# Designing a minibinder for a CdiI immunity domain

The target is a CdiI immunity protein domain-containing protein from Gemmataceae, and the sequence used here may be just one domain of it. The site is a face of beta strands and adjoining loops, with aromatic and aliphatic side chains lying among charged ones.

Target sequence: MLGLGQAMRADICSSDDYDTRDRLAAAIRTLGGVHESEWESLGVGLHRFHFPEGELSVFVDAWLVDIAGPDQLVQQVLQLISGRDHG

Starting binder, 91 residues: SFLSRAELERIKVRRSGFADIVREGLGEDVNFDVDGLMDVLLERNGPDRVTPEAAQEFLNRFLASAEKYLRERDAEEVVEATRIFKAAIRV

A model of the two together, with the target as the first chain:
Amino acid sequence: MLGLGQAMRADICSSDDYDTRDRLAAAIRTLGGVHESEWESLGVGLHRFHFPEGELSVFVDAWLVDIAGPDQLVQQVLQLISGRDHG
Amino acid sequence: SFLSRAELERIKVRRSGFADIVREGLGEDVNFDVDGLMDVLLERNGPDRVTPEAAQEFLNRFLASAEKYLRERDAEEVVEATRIFKAAIRV
């Protein structure tokens, strides 16, 4: 009950789950995200996307893909990745 | 609301030691961006202040991730040096 429009983090998938990674990219595109910047070294990456609601960050390491950004935006991404039967 | 200058320097020194070990194993052409890694640390911990404990946890995760990445390249001496470095930063 603390939906105050604050940033949140969500785990998305393991880093070798390329199908889900593709769905994450598609969800970001569908929601209007514009790629701003990318950094990567030794298998660790940070990708930033601009939205009207704020910035969404995508983190990748050897095991995990996770995201951080405005609470409502992260929830929308999770719903799109999970499919239409989520709620 | 980021790490203090002293805390950042402490992390930087430890990462510099790790970076040197990686370069010795992979050659001096390895592109390792210490400042970029620091940006990832600050971004993952959010707008709140990064504590030394959070920074150590992040560095441990990064080192483990780098070890997995380098193991896929079959660079045995770099993997061993990475393991030694990880043990050192736990002290």

All structures and binding outcomes here are computed by a model rather than measured.

The binder's helix 2 lies across target Trp39, Leu46 and Phe59, while its helix 3 meets the loops carrying target Leu42 and Trp63. In each round, a script edits the current lead, beginning with this starting design. Edits carry forward only when the variant becomes the new lead.

## Around target Trp39 and Leu42

Round 1 tries Leu37→Ile + Tyr69→Ser, and predicted affinity falls. In the current lead, binder Leu37 rests on target Trp39, and binder Tyr69 covers target Leu42 and Gly43. The variant cannot be placed reliably, so its contacts are unknown. Serine gives up a broad ring and isoleucine branches closer to the backbone; either could loosen the fit.

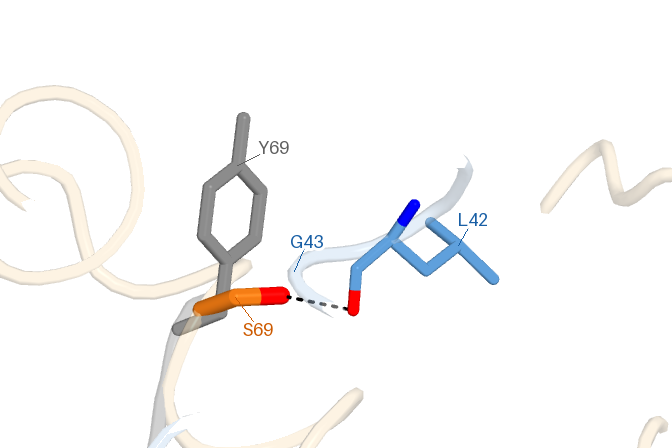
Tyr69→Ser beside target Leu42 and Gly43, with the old side chain in gray, the new one in orange and target residues in blue. The close-ups each come from a single predicted structure, whose polar contacts are dashed; the description keeps to bonds found in a majority of the models.

In round 2, Leu37→Glu alone is predicted to be deleterious, again without a dependable pose. A carboxylate is probably a poor substitute for leucine against the ring of target Trp39, since burying a charge costs it favorable contact with water.

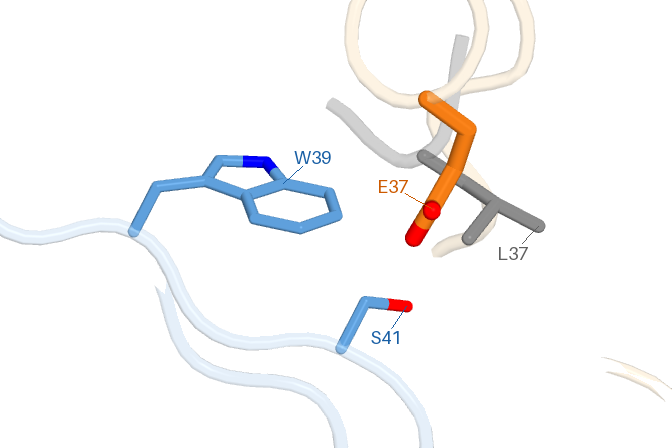
Leu37→Glu with target Trp39 and Ser41.

## The binder's N-terminus and the target's Trp63 loop

Phe2→Tyr, in round 3, is predicted to be neutral and is not kept. Neither ring makes a lasting contact with the target. The pose shifts and binder Ser65 picks up target Asp61, to no apparent advantage.

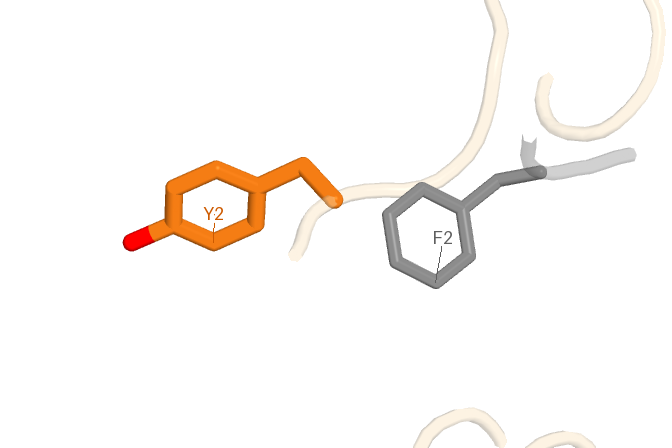
Phe2→Tyr, with the old binder laid onto the new pose and no target residue near enough to draw.

Round 4 brings Ala64→Asn, which leaves predicted affinity about where it was, so the lead stands. Binder Ala64 sits against target Trp63. The position may tolerate a larger, polar group, though the variant's pose is too uncertain to show how.

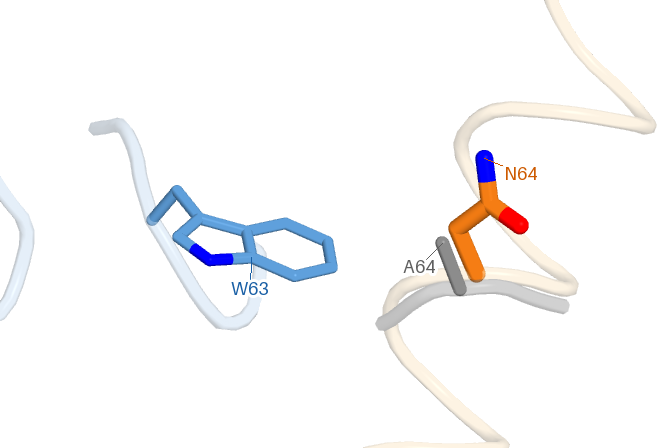
Ala64→Asn next to target Trp63.

With Arg61→Phe + Lys68→Asn, the round 5 design is expected to be a weaker binder. Binder Arg61 forms a salt bridge with target Asp61, despite the like charge of target Arg9 nearby, and binder Lys68 lies along target Ala62 and Trp63. No trustworthy pose emerges. Phenylalanine cannot form that bridge and asparagine lacks lysine's reach, so either edit could be responsible.

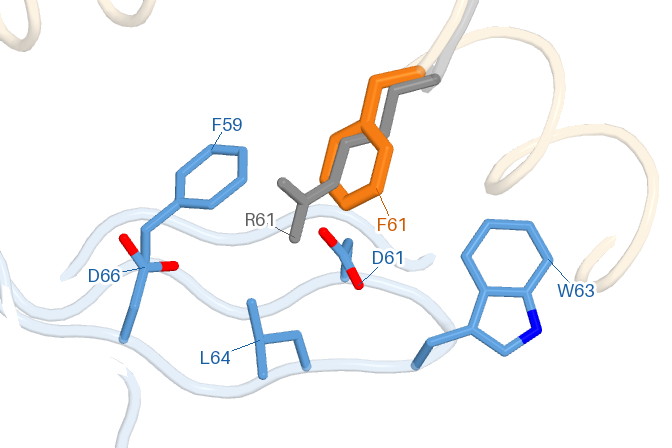
Arg61→Phe among target Phe59, Asp61, Trp63, Leu64 and Asp66.

## Where helices 2 and 3 meet the target

Round 6 tests Gly36→Leu, which is predicted to destabilize the complex. Binder Gly36 only grazes target Trp39. The variant's placement is unresolved, but a plausible reading is that the helix passes too close here to fit a bulky side chain.

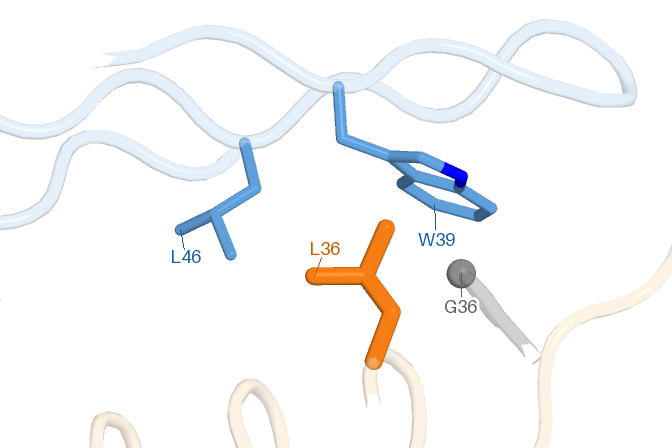
Gly36→Leu near target Trp39 and Leu46.

Arg61→Tyr + Ser65→Trp follows in round 7 and is predicted to bind more weakly. In the current lead, binder Ser65 hydrogen-bonds to the backbone of target Ala62 and touches target Trp63. With no reliable new pose, the cause is open: tryptophan may crowd the loop, and tyrosine again removes the charge facing target Asp61.

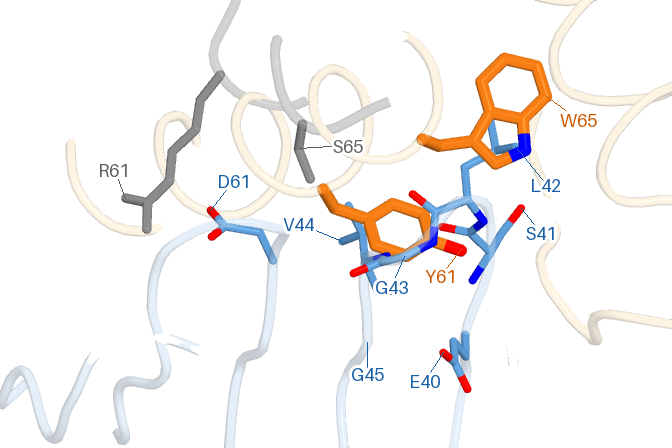
Ser65→Trp and Arg61→Tyr laid onto the earlier design's pose, with target Glu40 through Gly45 and Asp61.

In round 8, Ser65→Arg + Tyr69→Leu lowers predicted affinity. The small serine by target Ala62 becomes long and charged, and the ring over target Leu42 and Gly43 disappears. Both changes could spoil a close fit, but the model cannot settle on a pose.

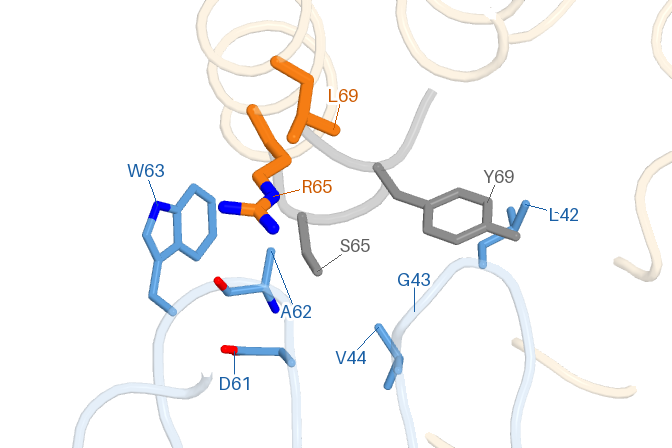
Ser65→Arg and Tyr69→Leu laid onto the earlier design's pose, with target Leu42, Gly43, Val44, Asp61, Ala62 and Trp63.

Round 9 pairs Gly36→Arg + Arg44→Asn, a combination predicted to be deleterious. Binder Arg44 lies on target Phe59 and forms a salt bridge with target Asp66, close to target Arg9. The new contacts are uncertain. Asparagine is neutral and much shorter, while arginine at binder position 36 may cause the crowding suspected for leucine.

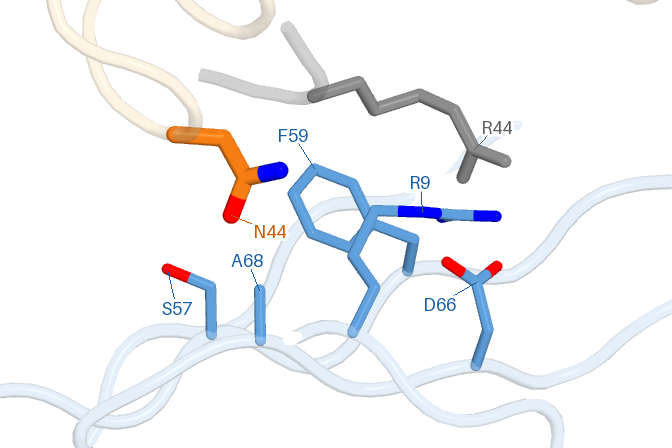
Arg44→Asn laid onto the earlier design's pose, with target Arg9, Ser57, Phe59, Asp66 and Ala68.

## The patch formed by target Trp39, Leu46 and Phe59

Round 10 introduces Val40→Leu + Glu43→Ile, and the result is expected to be a stronger binder. It becomes the current lead. Binder Leu40 touches target Trp39, Leu46 and Phe59, just as valine does. Binder Ile43 now meets target Phe59, giving up glutamate's salt bridge to target Arg48 and its contacts with target Leu46 and Ser57. As the pose shifts, binder Leu37 leaves target Trp39 and binder Ser65 reaches target Asp61. Added nonpolar packing may outweigh the losses, though neither edit can take sole credit.

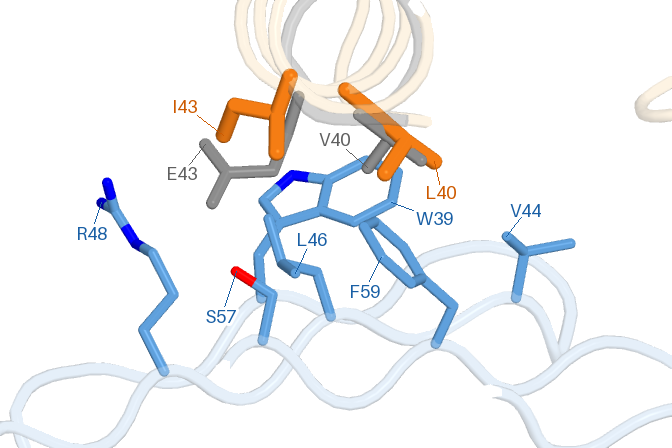
Glu43→Ile and Val40→Leu with target Trp39, Val44, Leu46, Arg48, Ser57 and Phe59.

Leu40→Val + Glu80→Leu, in round 11, is predicted to bind more weakly. Binder position 80, on helix 4, has no stable target contact in either form. Valine keeps leucine's partners and binder Leu37 returns to target Trp39, but binder Ile43 loses target Phe59.

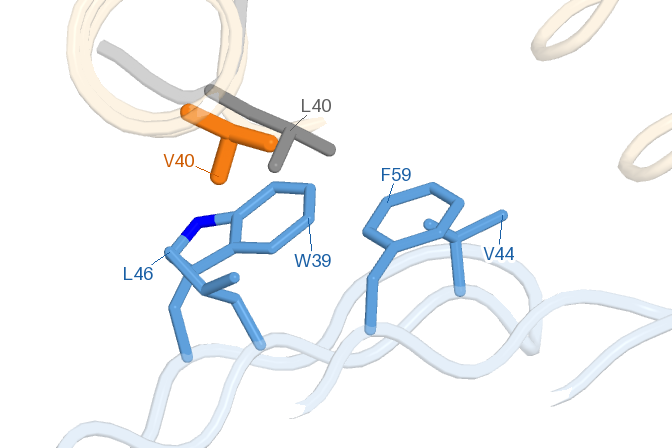
Leu40→Val with target Trp39, Val44, Leu46 and Phe59.

Round 12 makes Leu40→Val by itself, and predicted affinity falls. The pose moves and the same trade appears: binder Leu37 regains target Trp39 while binder Ile43 leaves target Phe59. In this background, the longer leucine seems to help its neighbor reach that ring.

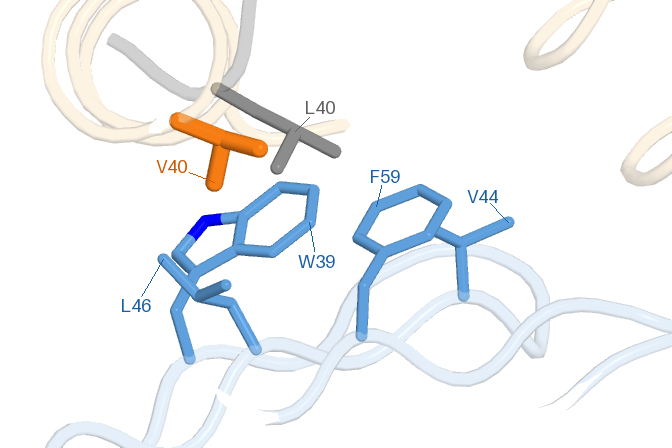
Leu40→Val against target Trp39, Val44, Leu46 and Phe59.

For round 13 the edits are Arg15→Leu + Leu40→Val, and predicted affinity rises sharply, making this the current lead. The variant differs from round 12 only by Arg15→Leu, so the gain traces to that edit. Yet binder position 15, on helix 1, holds no steady contact with the target before or after.

The visible changes lie elsewhere, in a shifted pose. Binder Asn31 gains hydrogen bonds to the backbone of target Glu40 and Leu42, and binder Asp33 now bonds to target Trp39 through its backbone instead of its side chain. Binder Val30 leaves target Leu42, and binder Ile43 leaves target Phe59. Leu15 may alter the binder's own packing so that this loop lines up with the target's strand, but the contacts do not establish how.

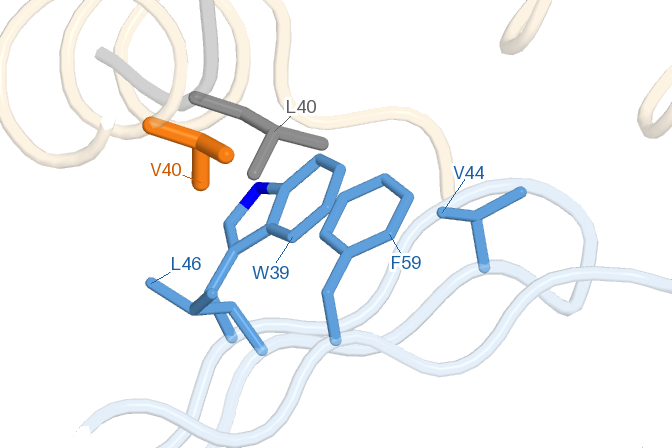
Leu40→Val beside target Trp39, Val44, Leu46 and Phe59.

## The strands carrying target Arg48, Ser57 and Asp66

Round 14's Arg44→Lys is predicted to destabilize the complex severely. In the current lead, binder Arg44 touches target Leu46, Phe59 and Ala68, hydrogen-bonds to target Ser57 and forms a salt bridge with target Asp66. Lysine retains only Phe59. Binder Ile43 also loses target Leu46, and binder Phe58 and Arg61 lose target Phe59. Charge alone appears insufficient: arginine's flat guanidinium group can bond in several directions while packing against its neighbors.

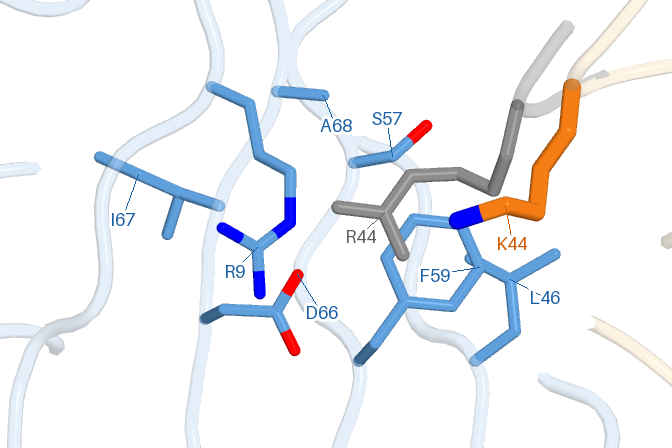
Arg44→Lys among target Arg9, Leu46, Ser57, Phe59, Asp66, Ile67 and Ala68.

In round 15, Val40→Phe + Ala66→Arg is expected to give a far weaker binder. Binder Val40 nestles among target Trp39, Leu46 and Phe59, and binder Ala66 abuts target Leu42. Both replacements are much larger, so crowding is a reasonable guess, although there is no credible pose to confirm it.

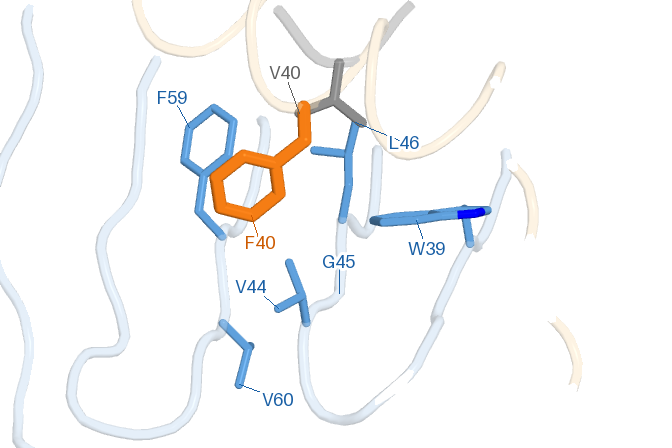
Val40→Phe with target Trp39, Val44, Gly45, Leu46, Phe59 and Val60.

Ile43→Glu, in round 16, is predicted to be beneficial and becomes the current lead. Binder Ile43 merely leans on target Leu46 and Arg48, whereas glutamate forms a salt bridge with Arg48. Binder Arg44 adds a hydrogen bond to the backbone of target Ser57 and moves clear of target Arg9, while binder Phe62 reaches target Trp39. Isoleucine's contact with target Phe59 from round 10 is already gone, which may explain why the charge pair is now the better option.

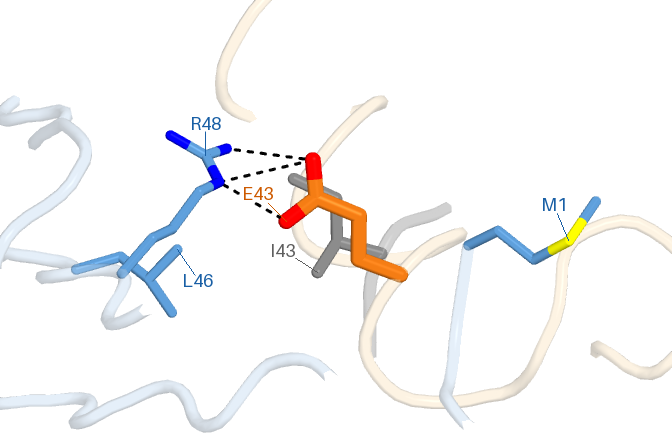
Ile43→Glu with target Met1, Leu46 and Arg48.

## The target's strand and loop from Trp39 to Val44

Round 17 tries Phe62→Ile, and predicted affinity drops steeply. Binder Phe62 spans target Trp39, Ser41, Leu42 and Val44. Isoleucine keeps Val44 and finds target Phe59 but lets go of the rest. The hydrogen bonds of the binder's loop rearrange, and binder Arg61 and Ser65 stop packing against target Asp61. This surface seems to need the breadth of a ring as well as nonpolar character.

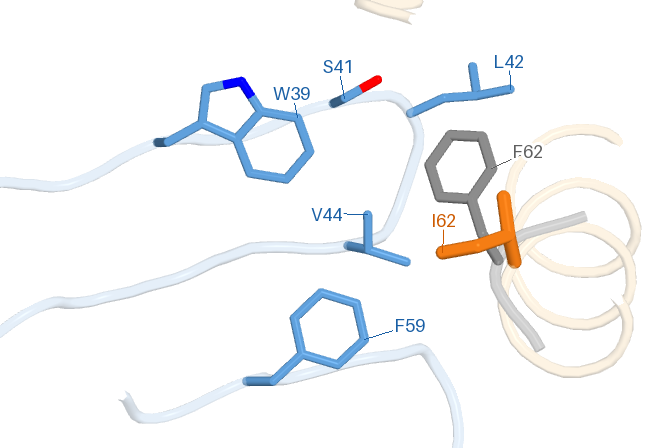
Phe62→Ile with target Trp39, Ser41, Leu42, Val44 and Phe59.

In round 18, Asn31→Val + Val40→Ala is predicted to bind much more weakly. Binder Val31 makes a backbone hydrogen bond to target Ser41 in place of asparagine's bonds to target Glu40 and Leu42. Binder Ala40 reaches only target Leu46, losing Trp39 and Phe59. Binder Glu43 also loses its bridge to target Arg48, and binder Arg44 its bonds to target Ser57. The disruption is widespread and cannot be assigned to either edit alone.

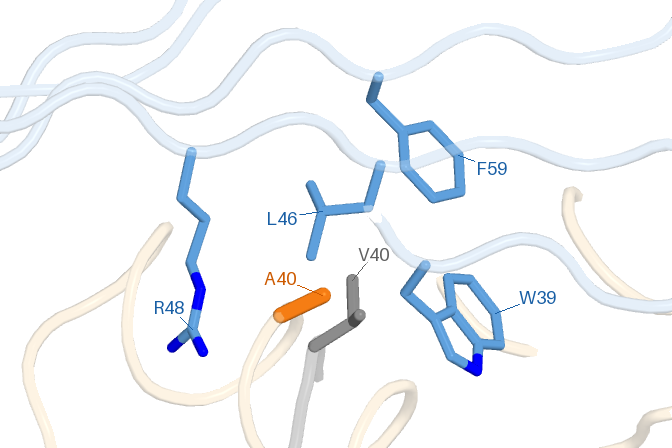
Val40→Ala with target Trp39, Leu46, Arg48 and Phe59.

## The whole interface

The best design is the one from round 16, which has a confidently modelled interface and is predicted to bind far more tightly than the start. Because positions 40 and 43 return to their original residues, Arg15→Leu is the only net edit.

Final binder: SFLSRAELERIKVRLSGFADIVREGLGEDVNFDVDGLMDVLLERNGPDRVTPEAAQEFLNRFLASAEKYLRERDAEEVVEATRIFKAAIRV

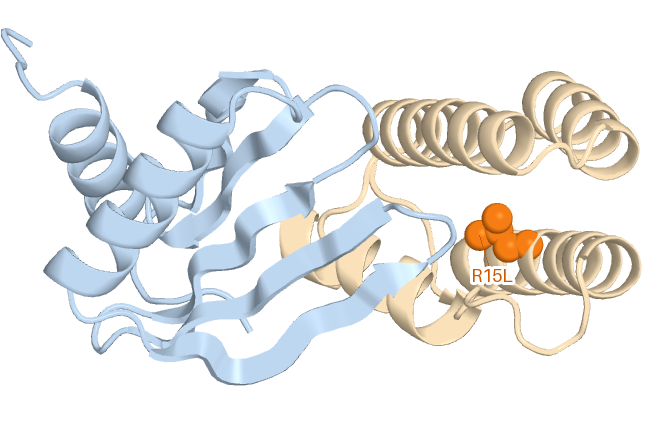
The final complex, with the target in pale blue, the binder in pale orange and the side chain that differs from the start as orange spheres.

## What this target wants from a binder

The predictions favor a nonpolar center, with binder Leu37 against target Trp39, aromatic Phe62 across target Trp39, Ser41, Leu42 and Val44, and a medium aliphatic residue at binder position 40. Valine serves there in the best design, while leucine does better in the earlier background of Arg15 and Ile43.

Around that center, they favor binder Arg44 facing target Ser57 and Asp66 and, in the final pose, binder Glu43 facing target Arg48. Leucine at binder position 15 is preferred too, apparently acting indirectly, and comes with backbone hydrogen bonding from the loop holding binder Asn31 and Asp33.

The predictions argue against bulk at binder position 36, glutamate at 37, lysine at 44 and isoleucine at 62. Evidence from paired edits is less certain, but it supports keeping binder Asn31, Arg61, Lys68 and Tyr69, leaving 65 and 66 small, and avoiding alanine or phenylalanine at 40.